The target was a SUI1 domain-containing protein from Pseudobdellovibrionaceae.

Target sequence: MSNTRTVYSTDPKDKVNCPECKRNFTDCKCMKQDLVDMSKVTVVLRLEKNGRGGKTVTIIEKLPRNETYLKELCREIKAKCASGGTHRLTKDQAVIEIQGDKLDVIKKILTQKLIKFKGF

Starting nanobody (VHH) sequence, numbered sequentially: QVQLVESGGGLVRPGGSLRLSCAASGSDSIFPVMGWYRQAPGKQRELVARISIDGVTYYADSVKGRFTISRDNAKNAVYLQMNSLKPEDTAVYYCNAERDGYPGNEYWGQGTQVTVSS

Here is the predicted structure of the unmutated complex.
């Protein structure tokens, strides 16, 4: 089975704790997590390039602010895209970032999950 | 050209049942999502239920436990079993088929009237 746990990392993308209170998201009282009801959500898709000649990344924004949901959705998308990626959860953002231009695959995944989207 | 044709509407007493059917023609592929919407007089059209090609479903709160959406992928068809009907279920019911989850990338049927009255 996959070993997804990072034993030691200085990469900010590996943190599982709330950036505000430093507690695990499950114990965090400063960031109320959203109930996951995708019937009332339209996510936003966009492409982004990093720097001059940088690689394309596919961004999924306006997701429910729920750490468990983001982690599991990100895992599924990474697997189906055969690509790297990460999720970010803050007070203001719930985002999944996937390496490469994966819009077409991501649109199919979201559609099959009954998730509406706009943007690209 | 894609056409969606609804059937199964009619007049029924409260507590009764109806089964709506919708078949899509003119498409060379199975729609990833199909669904039912309804519009009562003087109201905005509202989502009733959606179903993906893989069988993932969604129901509006007002119909949960009473309505069941299903589909037949080989026929490119979607169904709505409506049980325990109430007067507030009275509306024109529209079949919907989506190419994907992008707003407006979809097709609509002409609608079928459902009337629930004592």
């Amino acid at each position: 089975m996959s070993n997804t746990r990072t034993v030691y990392s200085t990469d900010p993308k590996d943190k599982v704790n709330c950036p505000e209170c430093k507690r695990n998201f499950t114990d965090c009282k400063c960031m109320k997590q959203d109930l996951v009801d995708m019937s009332k959500v339209t996510v936003v898709l966009r492409l982004e390039k990093n720097g001059r000649g940088g690689k394309t990344v596919t961004i999924i924004e306006k997701l429910p602010r729920n750490e468990t949901y983001l982690k599991e959705l990100c895992r599924e998308i990474k697997a189906k895209c055969a690509s790297g990626g990460t999720h970010r959860l803050t007070k203001d953002q719930a985002v999944i970032e996937i390496q490469g231009d994966k819009l077409d695959v991501i649109k199919k995944i979201l559609t099959q999950k009954l998730i509406k989207f706009k943007g690209f | 050209q894609v056409q969606l044709v609804e059937s199964g509407g009619g007049l029924v007493r409260p507590g009764g049942s109806l089964r709506l059917s919708c078949a899509a023609s003119g498409s060379d592929s199975i729609f990833p999502v199909m669904g039912w919407y309804r519009q009562a007089p003087g109201k905005q059209r509202e989502l009733v239920a959606r179903i993906s090609i893989d069988g993932v479903t969604y129901y509006a709160d007002s119909v949960k436990g009473r309505f069941t959406i299903s589909r037949d992928n080989a026929k490119n068809a979607v169904y709505l079993q409506m049980n325990s009907l109430k007067p507030e279920d009275t509306a024109v019911y529209y079949c919907n088929a989506e190419r994907d989850g992008y707003p407006g990338n979809e097709y609509w049927g002409q609608g079928t009237q459902v009337t629930v009255s004592s």

All structures and outcomes described here were predicted by a model, and none was measured experimentally.

## Variant 1: two CDR2 positions

R50->Y + I53->H gave a much lower predicted affinity than the starting sequence. Binder R50 had hydrogen-bonded to the backbone of target L114 and lain against L114 and K116, despite sharing the lysine's positive charge, while binder I53 had only grazed target Q112. The variant could not be placed reliably, and neither mutation could be blamed alone.

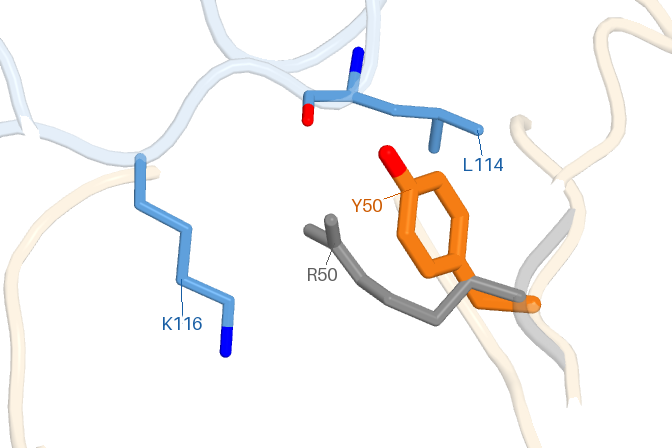
R50->Y is overlaid on the parent pose, with the old side chain gray, the new one orange and target L114 and K116 blue. Dashes in these pictures mark polar contacts in a single prediction; a bond that most other predictions lack is treated as absent in the text.

## Variant 2: adjacent CDR3 positions

The predicted effect of D100->Y + G101->T was strongly negative. In the parent sequence, binder D100 rested against target T111 and F117, and the backbone of binder G101 hydrogen-bonded to T111 and to the F117 backbone. No dependable complex emerged, perhaps because larger side chains obstructed this close approach.

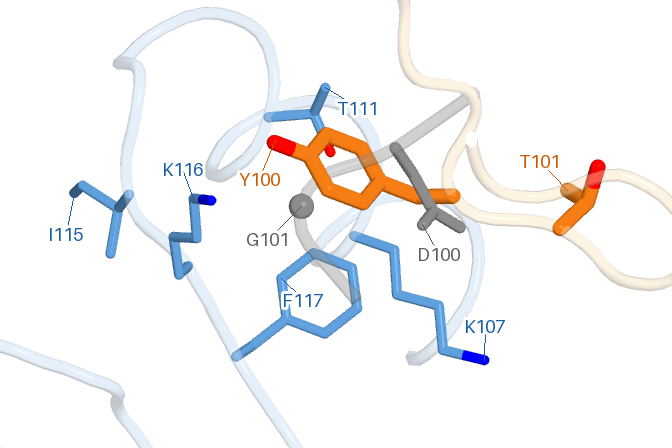
D100->Y + G101->T is overlaid on the parent pose near target T111 and F117.

## Variant 3: isoleucine at 101

G101->I alone lowered predicted affinity sharply and left the binding mode unresolved. Glycine has no side chain and adopts backbone angles that branched residues resist, so isoleucine probably kept CDR3 from making its backbone hydrogen bonds to target T111 and F117.

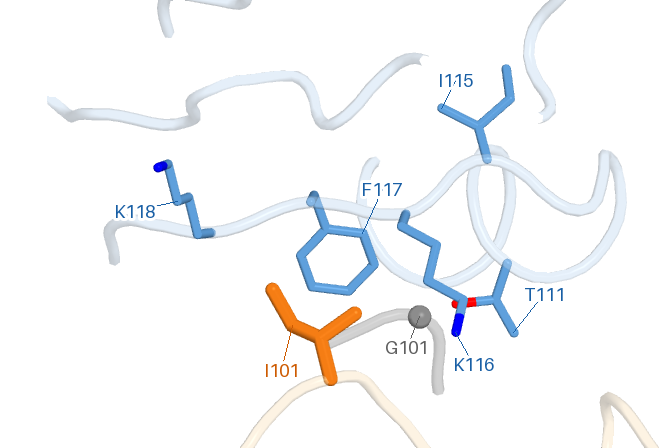
G101->I is superimposed on the parent pose beside target T111, I115 and F117.

## Variant 4: phenylalanine at 58

With Y58->F, predicted affinity was much lower. This CDR2 residue lost only its hydroxyl and still lay against target S39, while binder P103 gained a contact with target K118. The contacts did not explain the loss.

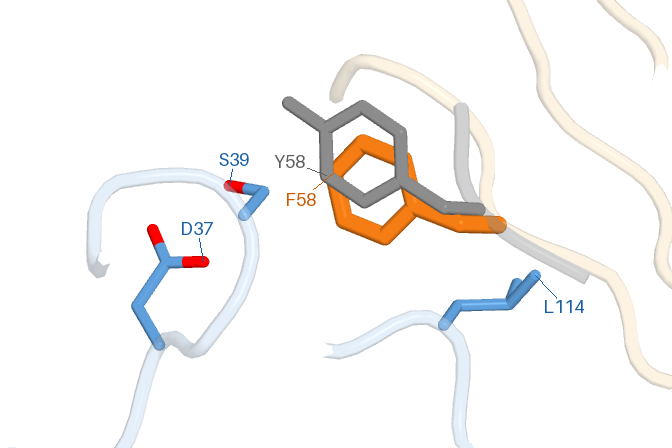
Y58->F is shown with target D37, S39 and L114.

## Variant 5: serine at 56

V56->S left predicted affinity essentially unchanged, and the parent sequence was retained. The CDR2 valine had sat against target L114, whereas the smaller, polar serine only brushed target Q112 and L114. This particular hydrophobic contact therefore appeared to contribute little.

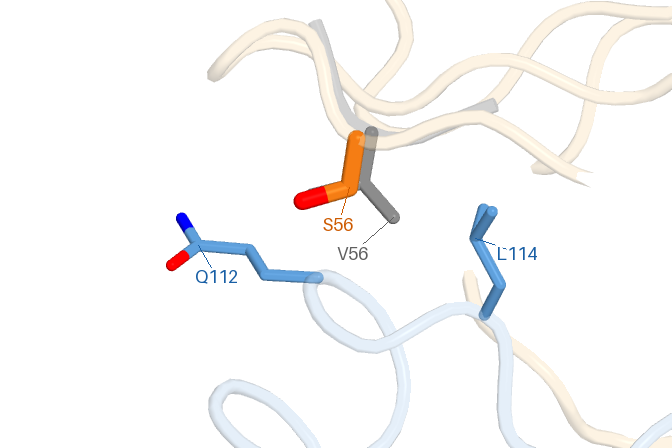
V56->S is shown beside target Q112 and L114.

## Variant 6: tryptophan at 102

Y102->W had a large negative predicted effect. The CDR3 tyrosine had lain against target F117 and K118, but with tryptophan the nanobody had no reliable placement. Aromatic character alone seemed insufficient, and either the larger ring or the missing hydroxyl may have mattered.

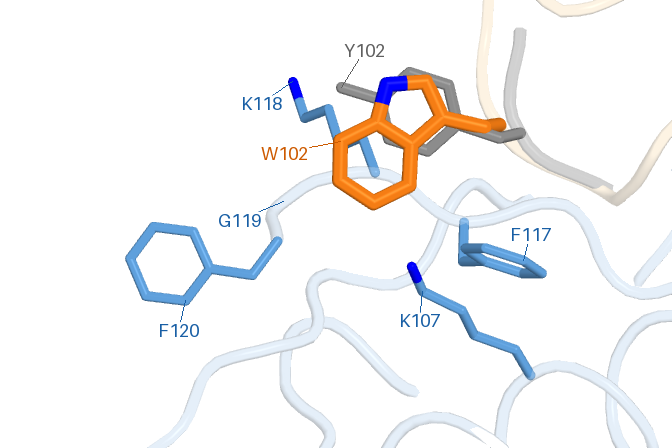
Y102->W is shown near target F117, K118, G119 and F120.

## Variant 7: two aspartates

Predicted affinity was far lower for D54->E + D100->S. Binder D54, in CDR2, had scarcely reached target Q112, while binder D100 had contacted target T111 and F117. The fuller contact made position 100 the likelier cause, but the variant's complex was uncertain and the mutations were not separated.

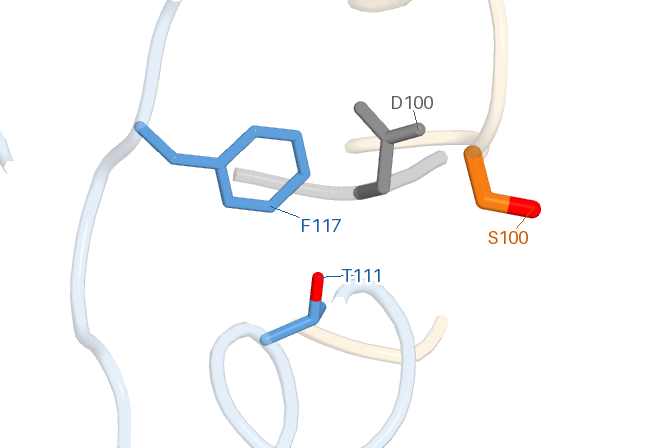
D100->S is overlaid on the parent pose with target T111 and F117.

## Variant 8: glutamine at 100

On its own, D100->Q was strongly negative in its predicted effect, and no credible complex was obtained. Glutamine is polar but longer than aspartate and uncharged. The short acidic side chain may have fitted better against target T111 and F117, or helped to shape CDR3.

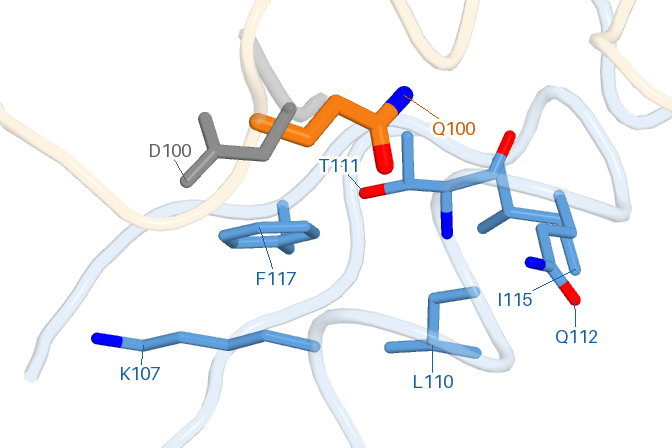
D100->Q is superimposed on the parent pose near target K107, T111 and F117.

## Variant 9: glutamine at 50

R50->Q greatly lowered predicted affinity and left the nanobody's position in doubt. Removing a positive charge beside target K116 might have eased repulsion, but arginine's reach to the target L114 backbone and its packing along both residues apparently mattered more.

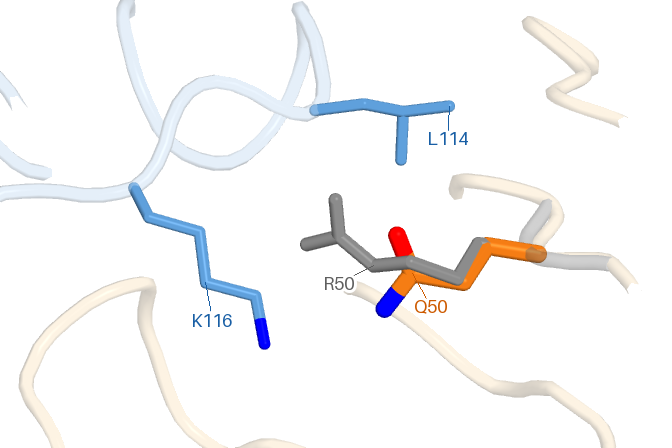
R50->Q is overlaid on the parent pose beside target L114 and K116.

## Variant 10: positions 50 and 57

For R50->Y + T57->D, the predicted effect was heavily negative, with no trustworthy pose. Binder T57 had made only marginal contact with target L114. Given variant 9, losing the arginine was a plausible cause, although harm from the new aspartate could not be excluded.

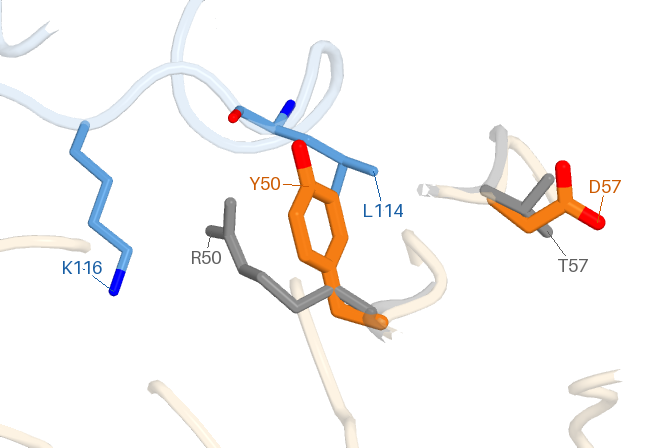
R50->Y + T57->D is laid onto the parent pose near target L114 and K116.

## Variant 11: positions 53 and 58

I53->E + Y58->S gave a higher predicted affinity and became the parent sequence. Where isoleucine had only grazed target Q112, binder E53 lay against it and formed a hydrogen bond, as suits a carboxylate facing an amide. Binder S58 gave up the tyrosine's packing on target S39 and only skimmed S39 and L114.

Elsewhere, binder Y37 gained a hydrogen bond to target K116, and binder S52 lost contact with target L114. The new polar contacts may have explained the gain, but neither mutation could be credited separately.

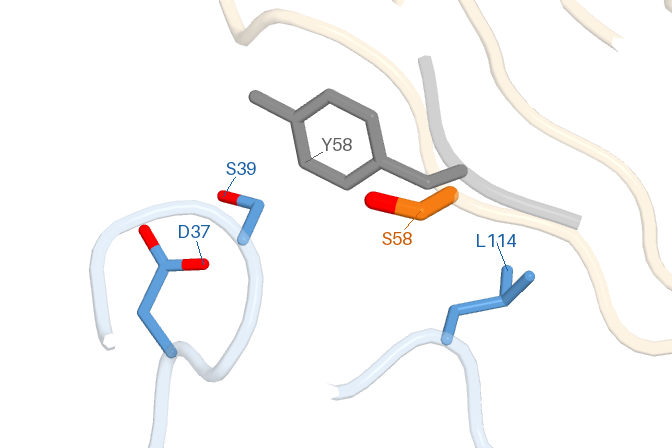
Y58->S is shown with target D37, S39 and L114.

## Variant 12: positions 53 and 101

Relative to the new parent sequence, E53->I + G101->A had a much lower predicted affinity. The reversion removed the side chain that hydrogen-bonded to target Q112, and alanine added a methyl group where the binder backbone met target T111 and F117. No reliable complex formed, as with the earlier replacements of this glycine.

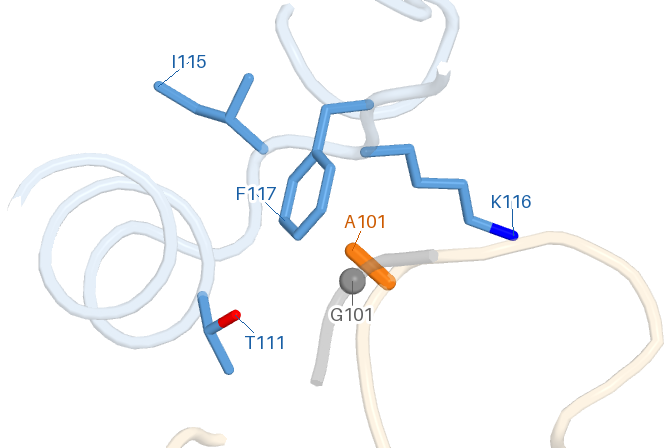
G101->A is shown beside target T111, I115, K116 and F117.

## Variant 13: positions 102 and 103

The predicted effect of Y102->D + P103->I was negative. Binder Y102 had contacted target F117, K118 and F120, of which aspartate kept only F117, and binder E53 lost its hydrogen bond to target Q112. In contrast, binder I103 packed against target T42 and K116 and formed a backbone hydrogen bond with F117, which proline had hardly touched. Losing the aromatic ring may have outweighed these additions.

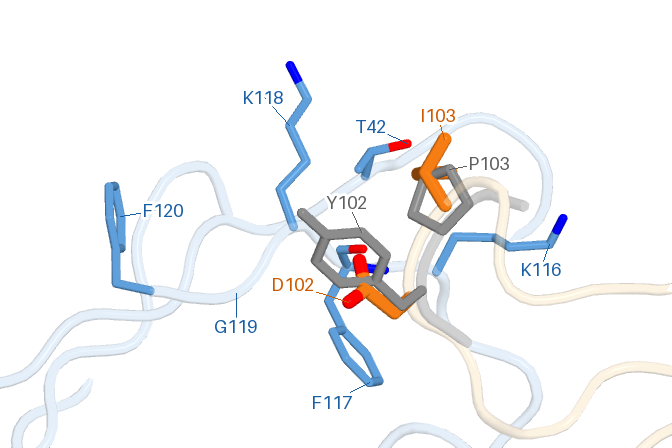
Y102->D + P103->I is shown with target T42 and K116 through F120.

## Variant 14: threonine at 52

S52->T lowered predicted affinity steeply. The CDR2 serine had hydrogen-bonded to the backbone of target Q112, whereas threonine lay against Q112 and L114 without that bond. Binder E53 also lost its hydrogen bond to target Q112, and binder V56 and D100 lost their packing against target L114 and T111, respectively. The extra methyl group seemed to have shifted a closely fitted interface.

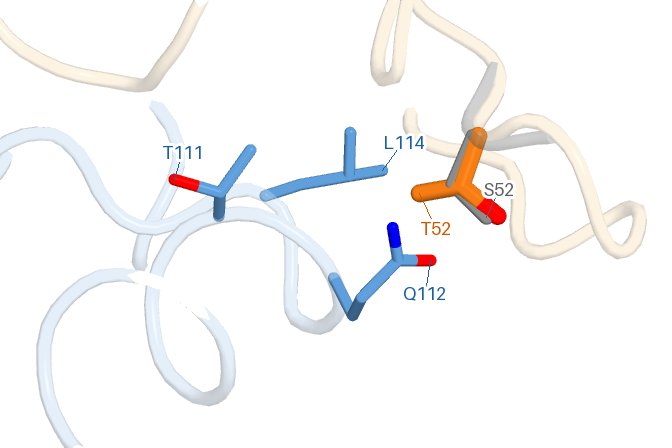
S52->T is shown near target T111, Q112 and L114, with the parent binder laid onto the variant's pose.

## Variant 15: valine at 103

With P103->V, predicted affinity was much higher, and this variant became the parent sequence. Proline lacks a backbone NH and had only brushed target F117. Valine supplied that group and formed a hydrogen bond with the F117 backbone. Binder E98 and E106 gained salt bridges to target K116, and binder Y102 hydrogen-bonded to the backbone of target G119. The bond from binder Y37 to target K116 and the contact of binder D100 with target T111 were lost.

Removing proline probably let CDR3 settle along the target backbone. Isoleucine had made the same backbone bond in variant 13, suggesting that Y102->D had been the liability there.

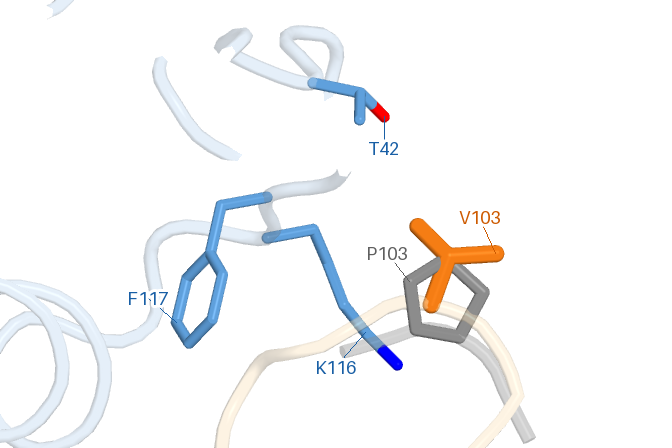
P103->V is shown beside target T42, K116 and F117.

## Variant 16: positions 50 and 102

R50->L + Y102->F had a strongly negative predicted effect. Leucine still touched target L114 but lost the hydrogen bond to its backbone and the contact with target K116. Phenylalanine stayed against target F117 and K118 but lost the F120 contact and the bond to G119. Each mutation thus removed a hydrogen-bond donor, and either or both could have caused the decline.

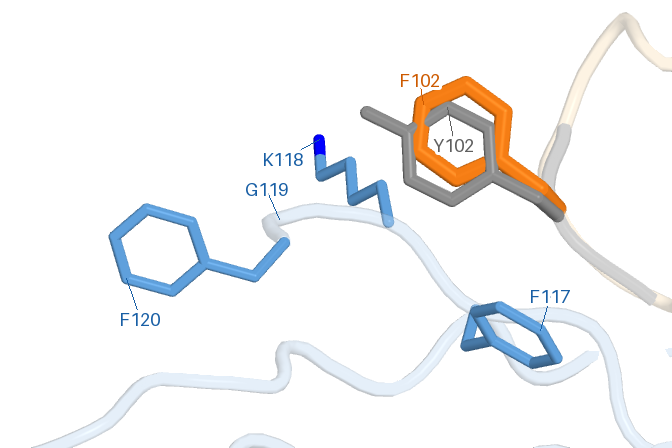
Y102->F is shown with target F117, K118, G119 and F120.

## Variant 17: positions 50 and 101

Predicted affinity fell far below that of the parent sequence with R50->D + G101->A, and the pose was uncertain. Aspartate offered a charge complementary to target K116 but could not replace arginine as a donor to the L114 backbone. Alanine may also have crowded target T111 and F117.

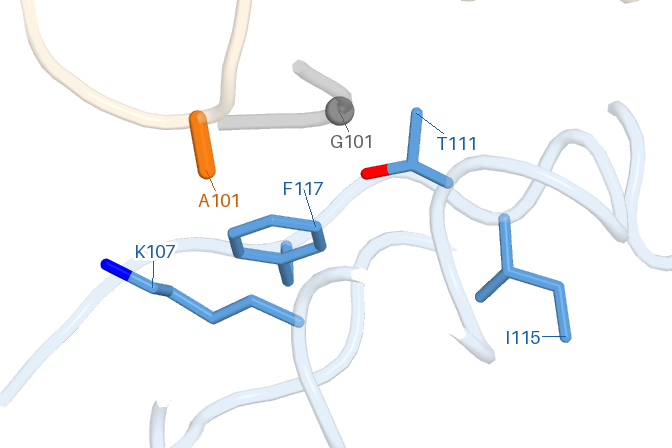
G101->A is overlaid on the parent pose near target K107, T111, I115 and F117.

## Variant 18: leucine at 101

G101->L produced a large negative predicted effect and no convincing complex. Leucine branches farther from the backbone than isoleucine, yet it also failed, supporting the inference that hydrogen bonding to target T111 and F117 required glycine's small size or flexibility.

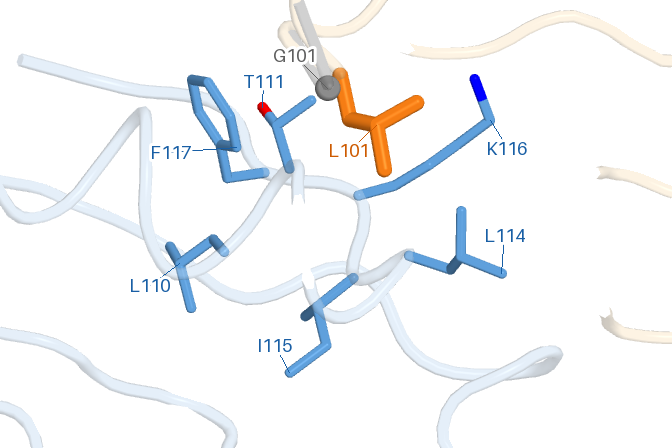
G101->L is shown near target T111, I115 and F117.

## Variant 19: positions 51 and 58

I51->P + S58->I gave a far lower predicted affinity and could not be positioned reliably. Both original residues had only skimmed target L114, with binder S58 also brushing target S39, so lost contacts explained little. Proline may have distorted the backbone next to binder R50, and isoleucine removed the hydroxyl at 58, as phenylalanine had in variant 4.

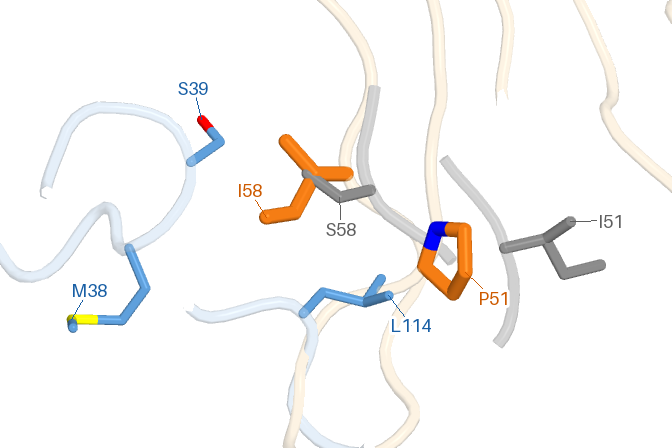
I51->P + S58->I is overlaid on the parent pose beside target M38, S39 and L114.

## The final design and the target's preferences

The best design was variant 15, which carried I53->E + Y58->S + P103->V. Its interface was modelled with confidence, and its predicted affinity was much higher than that of the starting nanobody.

Final sequence: QVQLVESGGGLVRPGGSLRLSCAASGSDSIFPVMGWYRQAPGKQRELVARISEDGVTSYADSVKGRFTISRDNAKNAVYLQMNSLKPEDTAVYYCNAERDGYVGNEYWGQGTQVTVSS

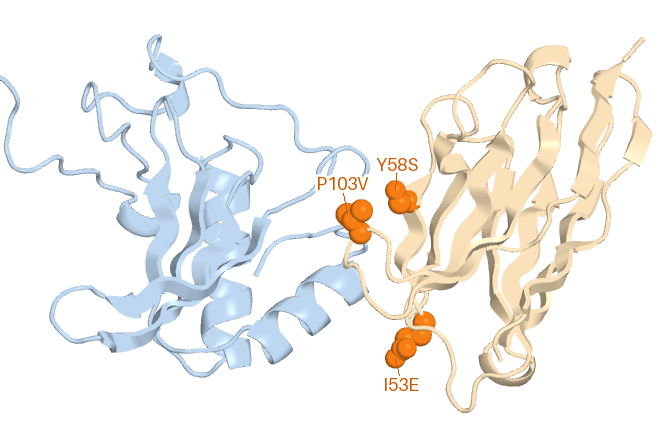
The final complex is shown with the target pale blue, the binder pale orange and the side chains from I53->E + Y58->S + P103->V as orange spheres.

The predictions favored a CDR3 that paired backbone to backbone with target F117, using glycine at binder position 101 and a residue with a free NH, here valine, at 103. Around this pairing, they favored aspartate at 100 and tyrosine at 102, whose ring and hydroxyl engaged target F117 through F120, while binder E98 and E106 complemented target K116.

In CDR2, they favored arginine at 50, bonded to the target L114 backbone despite the nearby lysine. Serine was preferred to threonine at 52, although it was not among the final contacts. Glutamate at 53 and serine at 58 were supported only as a pair, and in the final model binder E53 lay against target Q112 without its earlier hydrogen bond. In CDR1, P32 and V33 contacted the target's T111 and L114 patch but were never varied, while binder position 56 tolerated serine.

The predictions argued against adding a side chain at binder position 101, keeping proline at 103, or replacing R50, D100 or Y102. Even conservative mutations were disfavored where they cost a hydrogen bond to the target backbone.